The surface that the binder covered on ribonuclease M5, the 5S rRNA maturation endonuclease from Aquificota, centred on a loop containing glycine and proline. Hydrophobic strand residues lay beside the loop, and charged side chains, many of them glutamates, surrounded it. The binder, a 93-residue miniprotein, laid two helices across this patch.

Target sequence: MELSSLKEWLQKLKESSQKEGVYTLVEGKRDLNKLKELGVKNIYPIKGKRFYDILEDLENAHLVIILTDLDKQGEKMYKKLSFILEREGVPVEGRFREKLKEIGIKHIEDIPVRSEDVSKENNTLS

Starting binder sequence: SNPALEAFYESQLAALLEVIDRKERELAALRAAGDDDDFIRREIERFRRKIESKLAIADPLVEKVERGEGTPRERELVRLRREARARLERLAQ

This is the structural model for those sequences.
């Protein structure tokens, strides 16, 4: 999987998120709303849930993508979730998060893809 | 061919190999600590069943390649799947 640009990042994320059994984990509601606006499916917000409950919900997942914020707290959460999920046999795809880290994006809600495909389509049709 | 489906297979298989690597290290640590052989054996079987169920999503790809209809990319993905299964078998050793 090649993620050479943020536009390609979004295209690939959207495509992956539509597969049955693929989930994208985010911290909270603002992150969920941002990714939903960008066209991402099967978003799972983790705020307020115990790790064991997250495992129970995702034990049959075919792939998990984790997009917690790229700050210190979000990185700690990413590492904890990856460890718990992988220990229980749930595969985690880390390259989407690594690309955001390379670009220097720290907060999921601040991803600077303009939502041109989503926002422009809405504006054009309205 | 379906590039999005191929990308999904590649992503999932690569991630499953990492999961298996982690379990190999965990089991080695349990054995070194002298943990109960029956517990280790049951953990291996539980884990193998979990991973096999996730590997099964690529069964249609394997069938295509076994019929001789696979692209070079698809043959490589099937090779990776076979590697994952071989590693699972070695966990009991």
């Amino acid at each position: 999987m090649e993620l050479s640009s943020l536009k390609e990042w979004l295209q690939k994320l959207k495509e992956s998120s539509q597969k049955e059994g693929v989930y994208t984990l985010v911290e909270g509601k603002r992150d969920l709303n941002k990714l939903k606006e960008l066209g991402v499916k099967n978003i799972y917000p983790i705020k307020g849930k115990r790790f064991y409950d997250i495992l129970e919900d995702l034990e049959n997942a075919h792939l998990v993508i984790i997009l917690t914020d790229l700050d210190k707290q979000g990185e700690k959460m990413y590492k904890k979730l990856s460890f718990i999920l992988e220990r229980e046999g749930v595969p985690v795809e880390g390259r989407f998060r690594e690309k955001l880290k390379e670009i220097g994006i720290k907060h999921i809600e601040d991803i600077p893809v303009r939502s041109e495909d989503v926002s422009k389509e809405n504006n054009t049709l309205s | 061919s379906n590039p999005a489906l191929e990308a999904f297979y590649e992503s999932q298989l690569a991630a499953l190999l990492e999961v298996i690597d982690r379990k190999e290290r965990e089991l080695a640590a349990l054995r070194a600590a002298g943990d109960d052989d029956d517990f280790i054996r049951r953990e291996i079987e539980r884990f193998r069943r979990k991973i096999e169920s996730k590997l099964a999503i690529a069964d249609p790809l394997v069938e295509k390649v076994e019929r001789g209809e696979g692209t070079p990319r698809e043959r490589e993905l099937v090779r990776l799947r076979r590697e994952a299964r071989a590693r699972l078998e070695r966990l009991a050793q």

Structures and outcomes alike were computed, so each verdict came from a modelled interface rather than an experiment. Every variant was built on the running best and compared with it.

The first variant combined R22E and K23Q in helix 1 of the binder. R22 had formed a salt bridge with target E86, and K23 a hydrogen bond to the backbone of target R87. The pair was computed to be strongly unfavorable, and no reliable binding mode emerged. A glutamate facing target E86 probably turned attraction into repulsion, although the loss of the lysine may also have mattered.

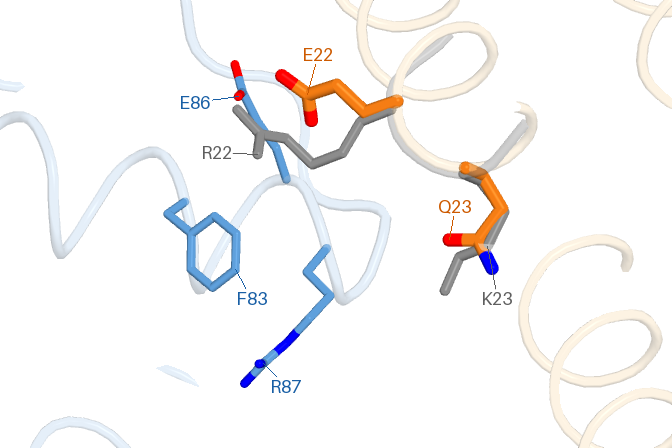
Binder substitutions R22E and K23Q near target F83, E86 and R87, with old side chains in gray, new ones in orange and target residues in blue. Here and below, any dashes link polar atoms that lie close in one sampled model; the text goes by what most predictions agree on, which may be fewer bonds.

V19I altered a helix 1 valine that rested against target E86 and G89. It was predicted to be beneficial and became the running best. The isoleucine kept both partners, and its extra carbon may have filled the space beside the glycine more snugly. Elsewhere, binder F8 gained contact with target H62 and binder S11 with target L63 and R95, while binder K50 lost a hydrogen bond to the backbone of target E88.

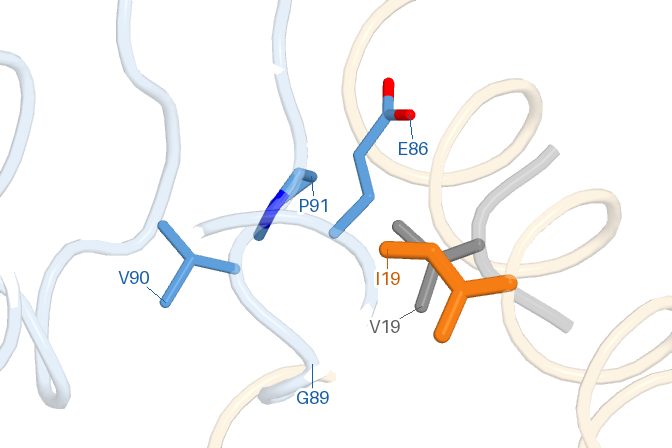
V19I beside target E86, G89, V90 and P91.

In helix 2, K54E replaced a lysine that hydrogen-bonded to the backbone of target E59 and lay along target G89, V90 and P91. The variant underperformed badly in silico and could not be placed on the target with confidence. Glutamate cannot donate that hydrogen bond, and its charge was probably unwelcome near an acidic residue.

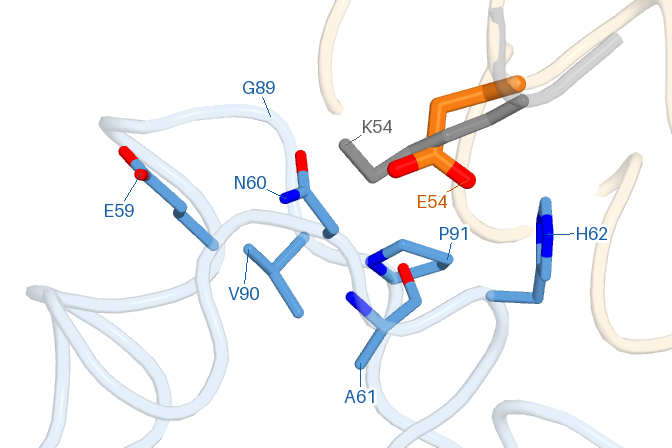
K54E with the target segments E59 to H62 and G89 to P91.

K54R kept the positive charge at the same site, between the target's E59 backbone and its proline loop. It was predicted to diminish binding sharply, leaving no well-defined complex. Charge alone therefore seemed insufficient: the broad guanidinium group of arginine may not have fitted where the slimmer lysine did.

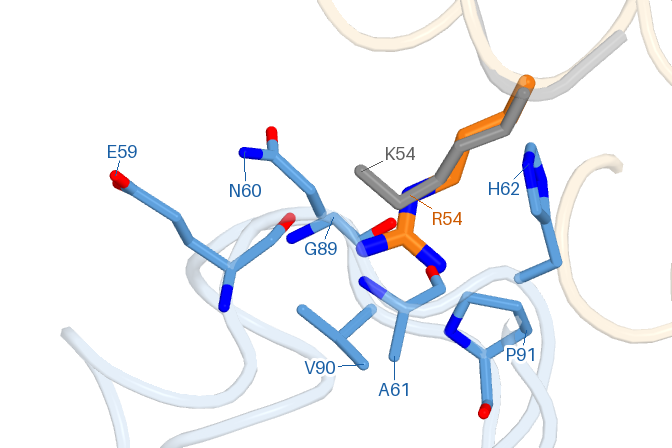
K54R near target E59, H62 and P91.

The next variant paired F8A with K50R. In helix 1, F8 had nestled among target K19, V22, H62 and L63, while K50 in helix 2 had formed a salt bridge with target E88. The combination was predicted to be highly damaging, and the binder's position became uncertain. Removing the ring would leave a hydrophobic patch uncovered, but this variant alone could not apportion the blame.

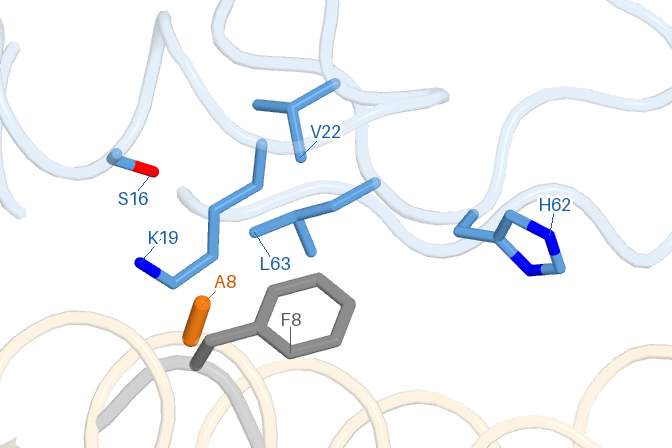
F8A among target S16, K19, V22, H62 and L63.

K54Y put an aromatic ring in place of the lysine that reached the backbone of target E59. The change was computed to be very unfavorable, with no dependable arrangement of the two chains. Tyrosine can donate a hydrogen bond, but its rigid, uncharged ring probably could not follow the lysine's path along the loop.

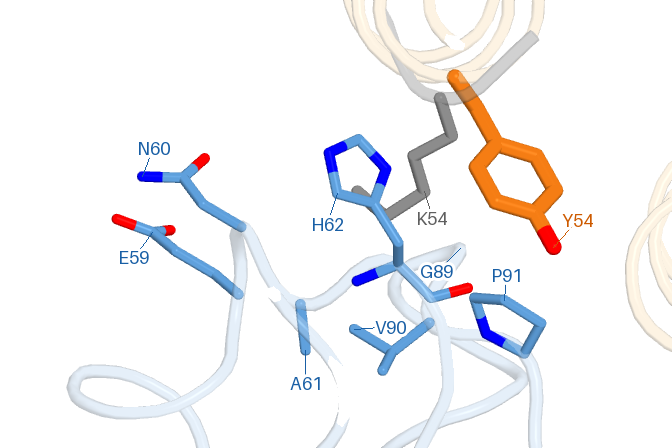
K54Y alongside target E59 to H62 and G89 to P91.

Q12M exchanged a helix 1 glutamine that hydrogen-bonded to the backbone of target H62 and touched target P91. It was predicted to boost binding and joined V19I in the running best. Methionine gave up the hydrogen bond but stayed against the proline. Binder E26 also gained a salt bridge with target R87, and binder K54 lost contact with target G89. A flexible nonpolar chain may have suited the proline ring well enough to outweigh the lost bond, particularly since burying an amide means stripping away its water.

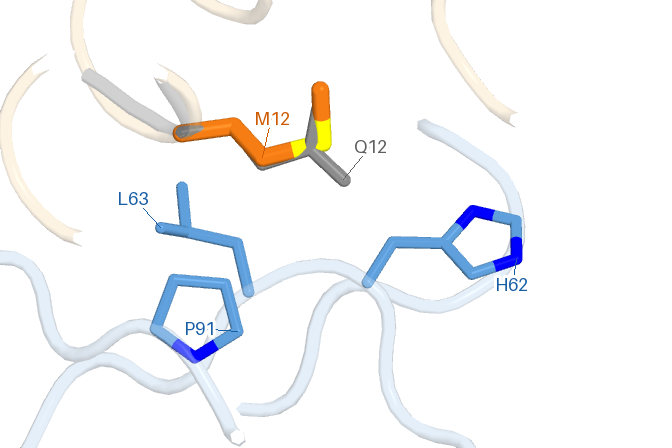
Q12M next to target H62, L63 and P91.

L5Y and K50E were then tried together. L5 in helix 1 had leaned on target K19, and K50 had lain against target E88 in a salt bridge. The variant was predicted to be severely deleterious and yielded no trustworthy complex. Repulsion between the new glutamate and target E88 was a plausible cause, though the bulkier tyrosine could have contributed.

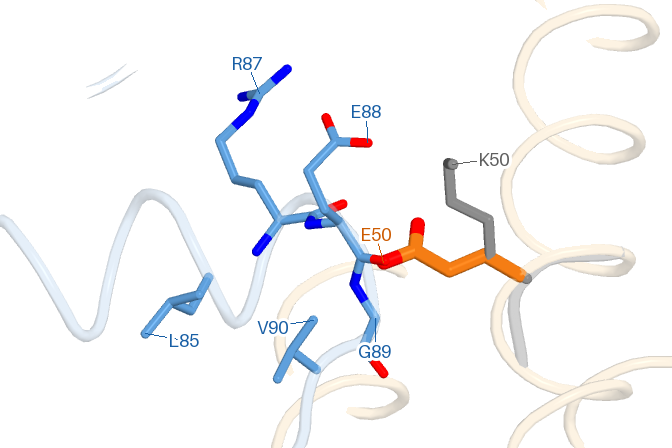
K50E near target L85, R87, E88, G89 and V90.

A4K lengthened an alanine near the start of helix 1 that only grazed target E15 and K19. It underperformed the running best in silico. The lysine settled against E15 without forming a salt bridge, and the contacts did not explain the decline.

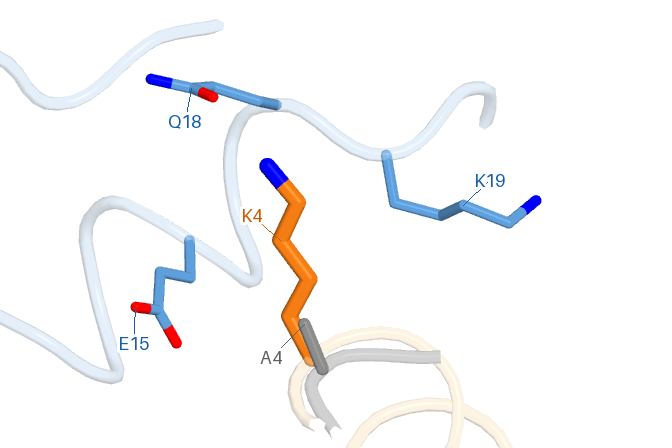
A4K facing target E15, Q18 and K19.

Another variant combined A15I in helix 1 with I51T in helix 2, where the old residues had covered target P91 and G89, respectively. It was computed to be markedly unfavorable. I15 reached target P91, V92 and E93, but T51 held no consistent contact, and binder S11 and M12 lost their packing against target L63 and P91, respectively. The larger residue may have wedged helix 1 away, or the smaller, more polar threonine may have left the glycine uncovered. New contacts at one position did not guarantee a better interface.

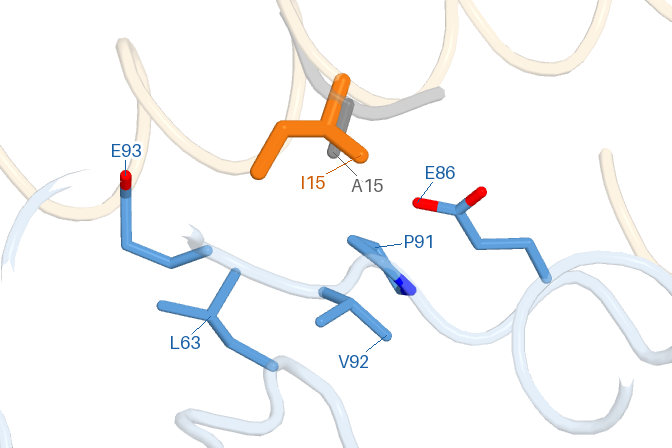
A15I with target L63, E86, P91, V92 and E93.

L16A trimmed a helix 1 leucine that sat against target P91. The substitution was predicted to diminish binding greatly, and the binder had no clear placement. The leucine probably formed part of a nonpolar cradle for the proline, which alanine was too short to complete.

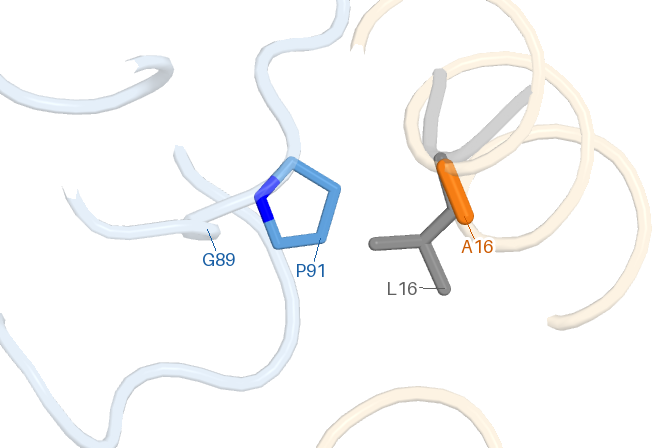
L16A beside target G89 and P91.

K50R was next made alone, at the lysine paired with target E88. It was predicted to be neutral and was not carried forward. Arginine preserved both the packing and the salt bridge, suggesting that either positive side chain could serve here. This also pointed to F8A as the likelier source of harm in the earlier pair.

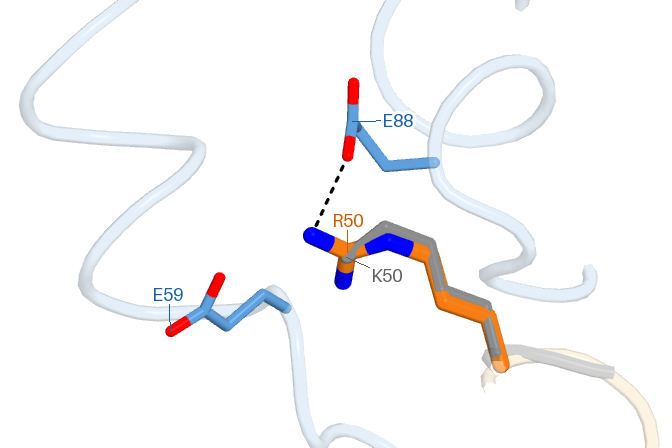
K50R near target E59 and E88.

I19H and I57Y changed an isoleucine in each helix, the first lying against target E86 and G89 and the second against target H62. Together they were predicted to be very damaging, and no convincing binding mode remained. Flat rings with polar atoms may have fitted poorly where branched aliphatic chains had been, but the two effects could not be separated.

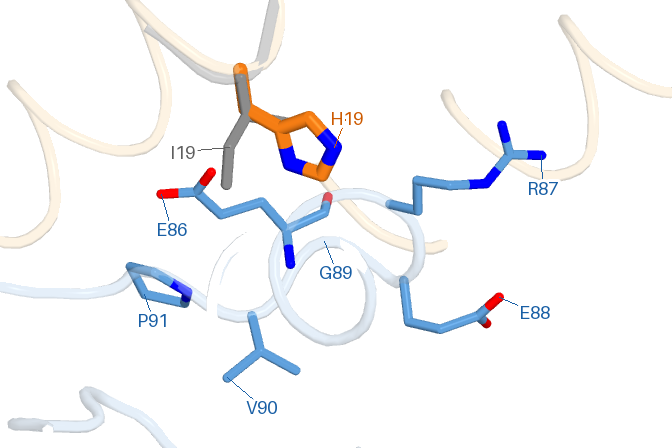
I19H by the target stretch from E86 to P91.

L16F enlarged the leucine that touched target P91. This variant underperformed by a wide margin in silico, with the geometry of the complex left in doubt. Taken with L16A, it suggested a closely fitted site, for which alanine was too small and phenylalanine too large or the wrong shape.

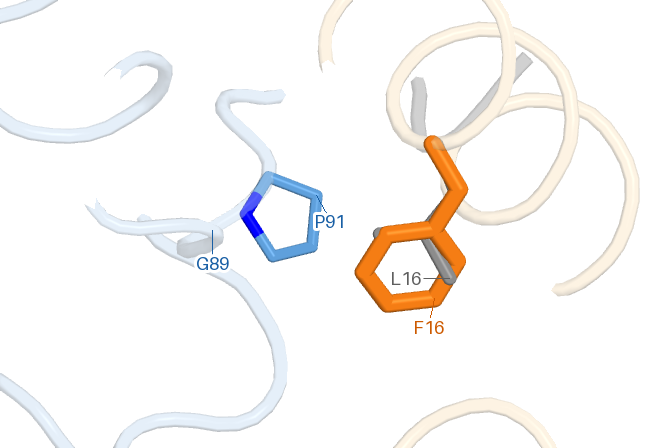
L16F next to target G89 and P91.

F8W was combined with K50R, changing both the ring among target K19, V22, H62 and L63 and the partner of target E88. The result was predicted to be strongly deleterious, and the chains found no reliable fit. Because K50R alone had been tolerated on the same running best, the tryptophan was probably responsible, perhaps because its double ring overfilled the site.

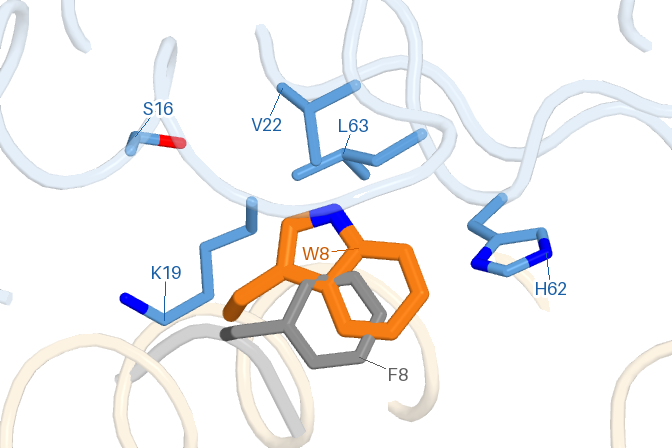
F8W among target S16, K19, V22, H62 and L63.

E18F in helix 1 and R48K in helix 2 replaced two residues that had no persistent contact with the target. The pair was predicted to be advantageous, and both entered the running best. F18 now lay against target E86, while K48 still had no regular partner. The ring may have covered the aliphatic part of that glutamate while removing a nearby negative charge, but neither substitution was tested alone.

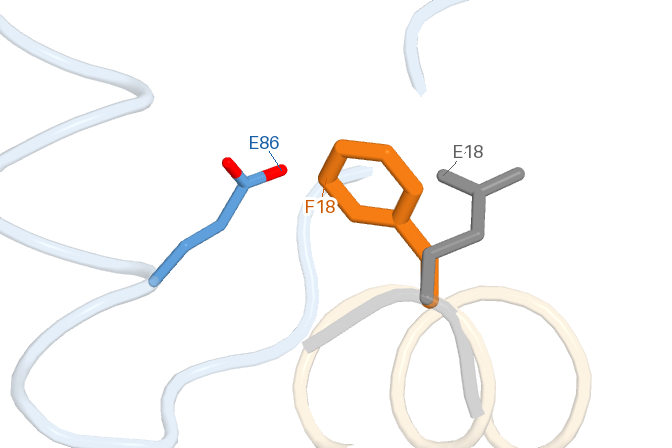
E18F beside target E86.

K54D placed a short acidic residue where the lysine bonded to the backbone of target E59 and touched target P91. It was computed to be highly unfavorable. The aspartate kept the proline contact and hydrogen-bonded to target H62, but the binder shifted, and its F8, M12 and K50 lost their packing against target H62, P91 and E88, respectively. The new bond apparently could not replace the lysine's role in holding the binder in register.

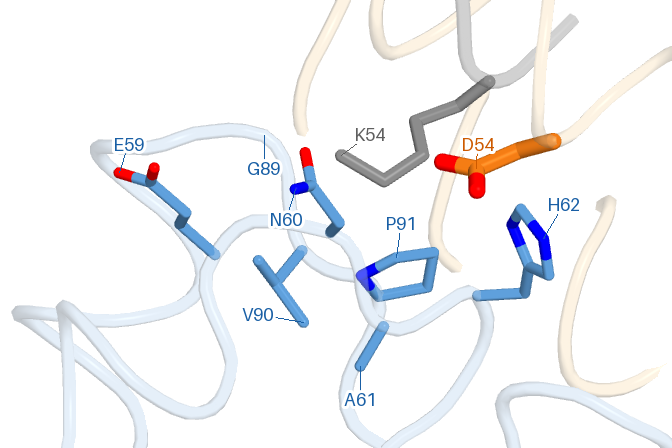
K54D with target E59, H62 and P91 and their neighbours.

The best design overall carried Q12M, E18F, V19I and R48K. It far outperformed the starting design in silico, and its interface was predicted with confidence.

Final binder sequence: SNPALEAFYESMLAALLFIIDRKERELAALRAAGDDDDFIRREIERFKRKIESKLAIADPLVEKVERGEGTPRERELVRLRREARARLERLAQ

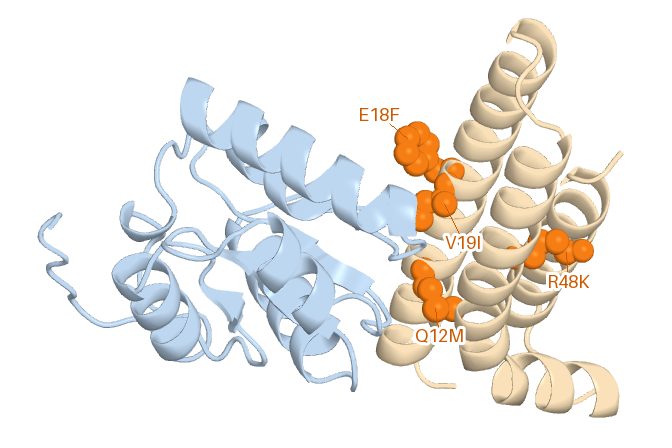
The whole final complex, with the target in pale blue, the binder in pale orange and side chains that differ from the start as orange spheres.

On this target, the predictions favored a closely fitted nonpolar cover for the loop, with binder M12, A15 and L16 around target P91 and binder I19 and I51 over target G89. Methionine was preferred to glutamine at binder position 12, and isoleucine to valine at 19. Position 16 called for leucine, and position 8 apparently for phenylalanine against target V22 and L63, since smaller and larger replacements fared poorly at both. A phenylalanine at 18, beside target E86, was favored at least in company with R48K.

Around that core, the predictions favored positive side chains facing the target's glutamates: binder R22 paired with target E86, and binder R46 and K50 with target E88. Binder position 50 accepted lysine or arginine, whereas only lysine served at 54 among the residues tried. The changes to avoid were acidic residues at binder positions 22, 50 and 54, lysine at 4, large changes of size in the nonpolar core, and combinations that traded its isoleucines for more polar side chains.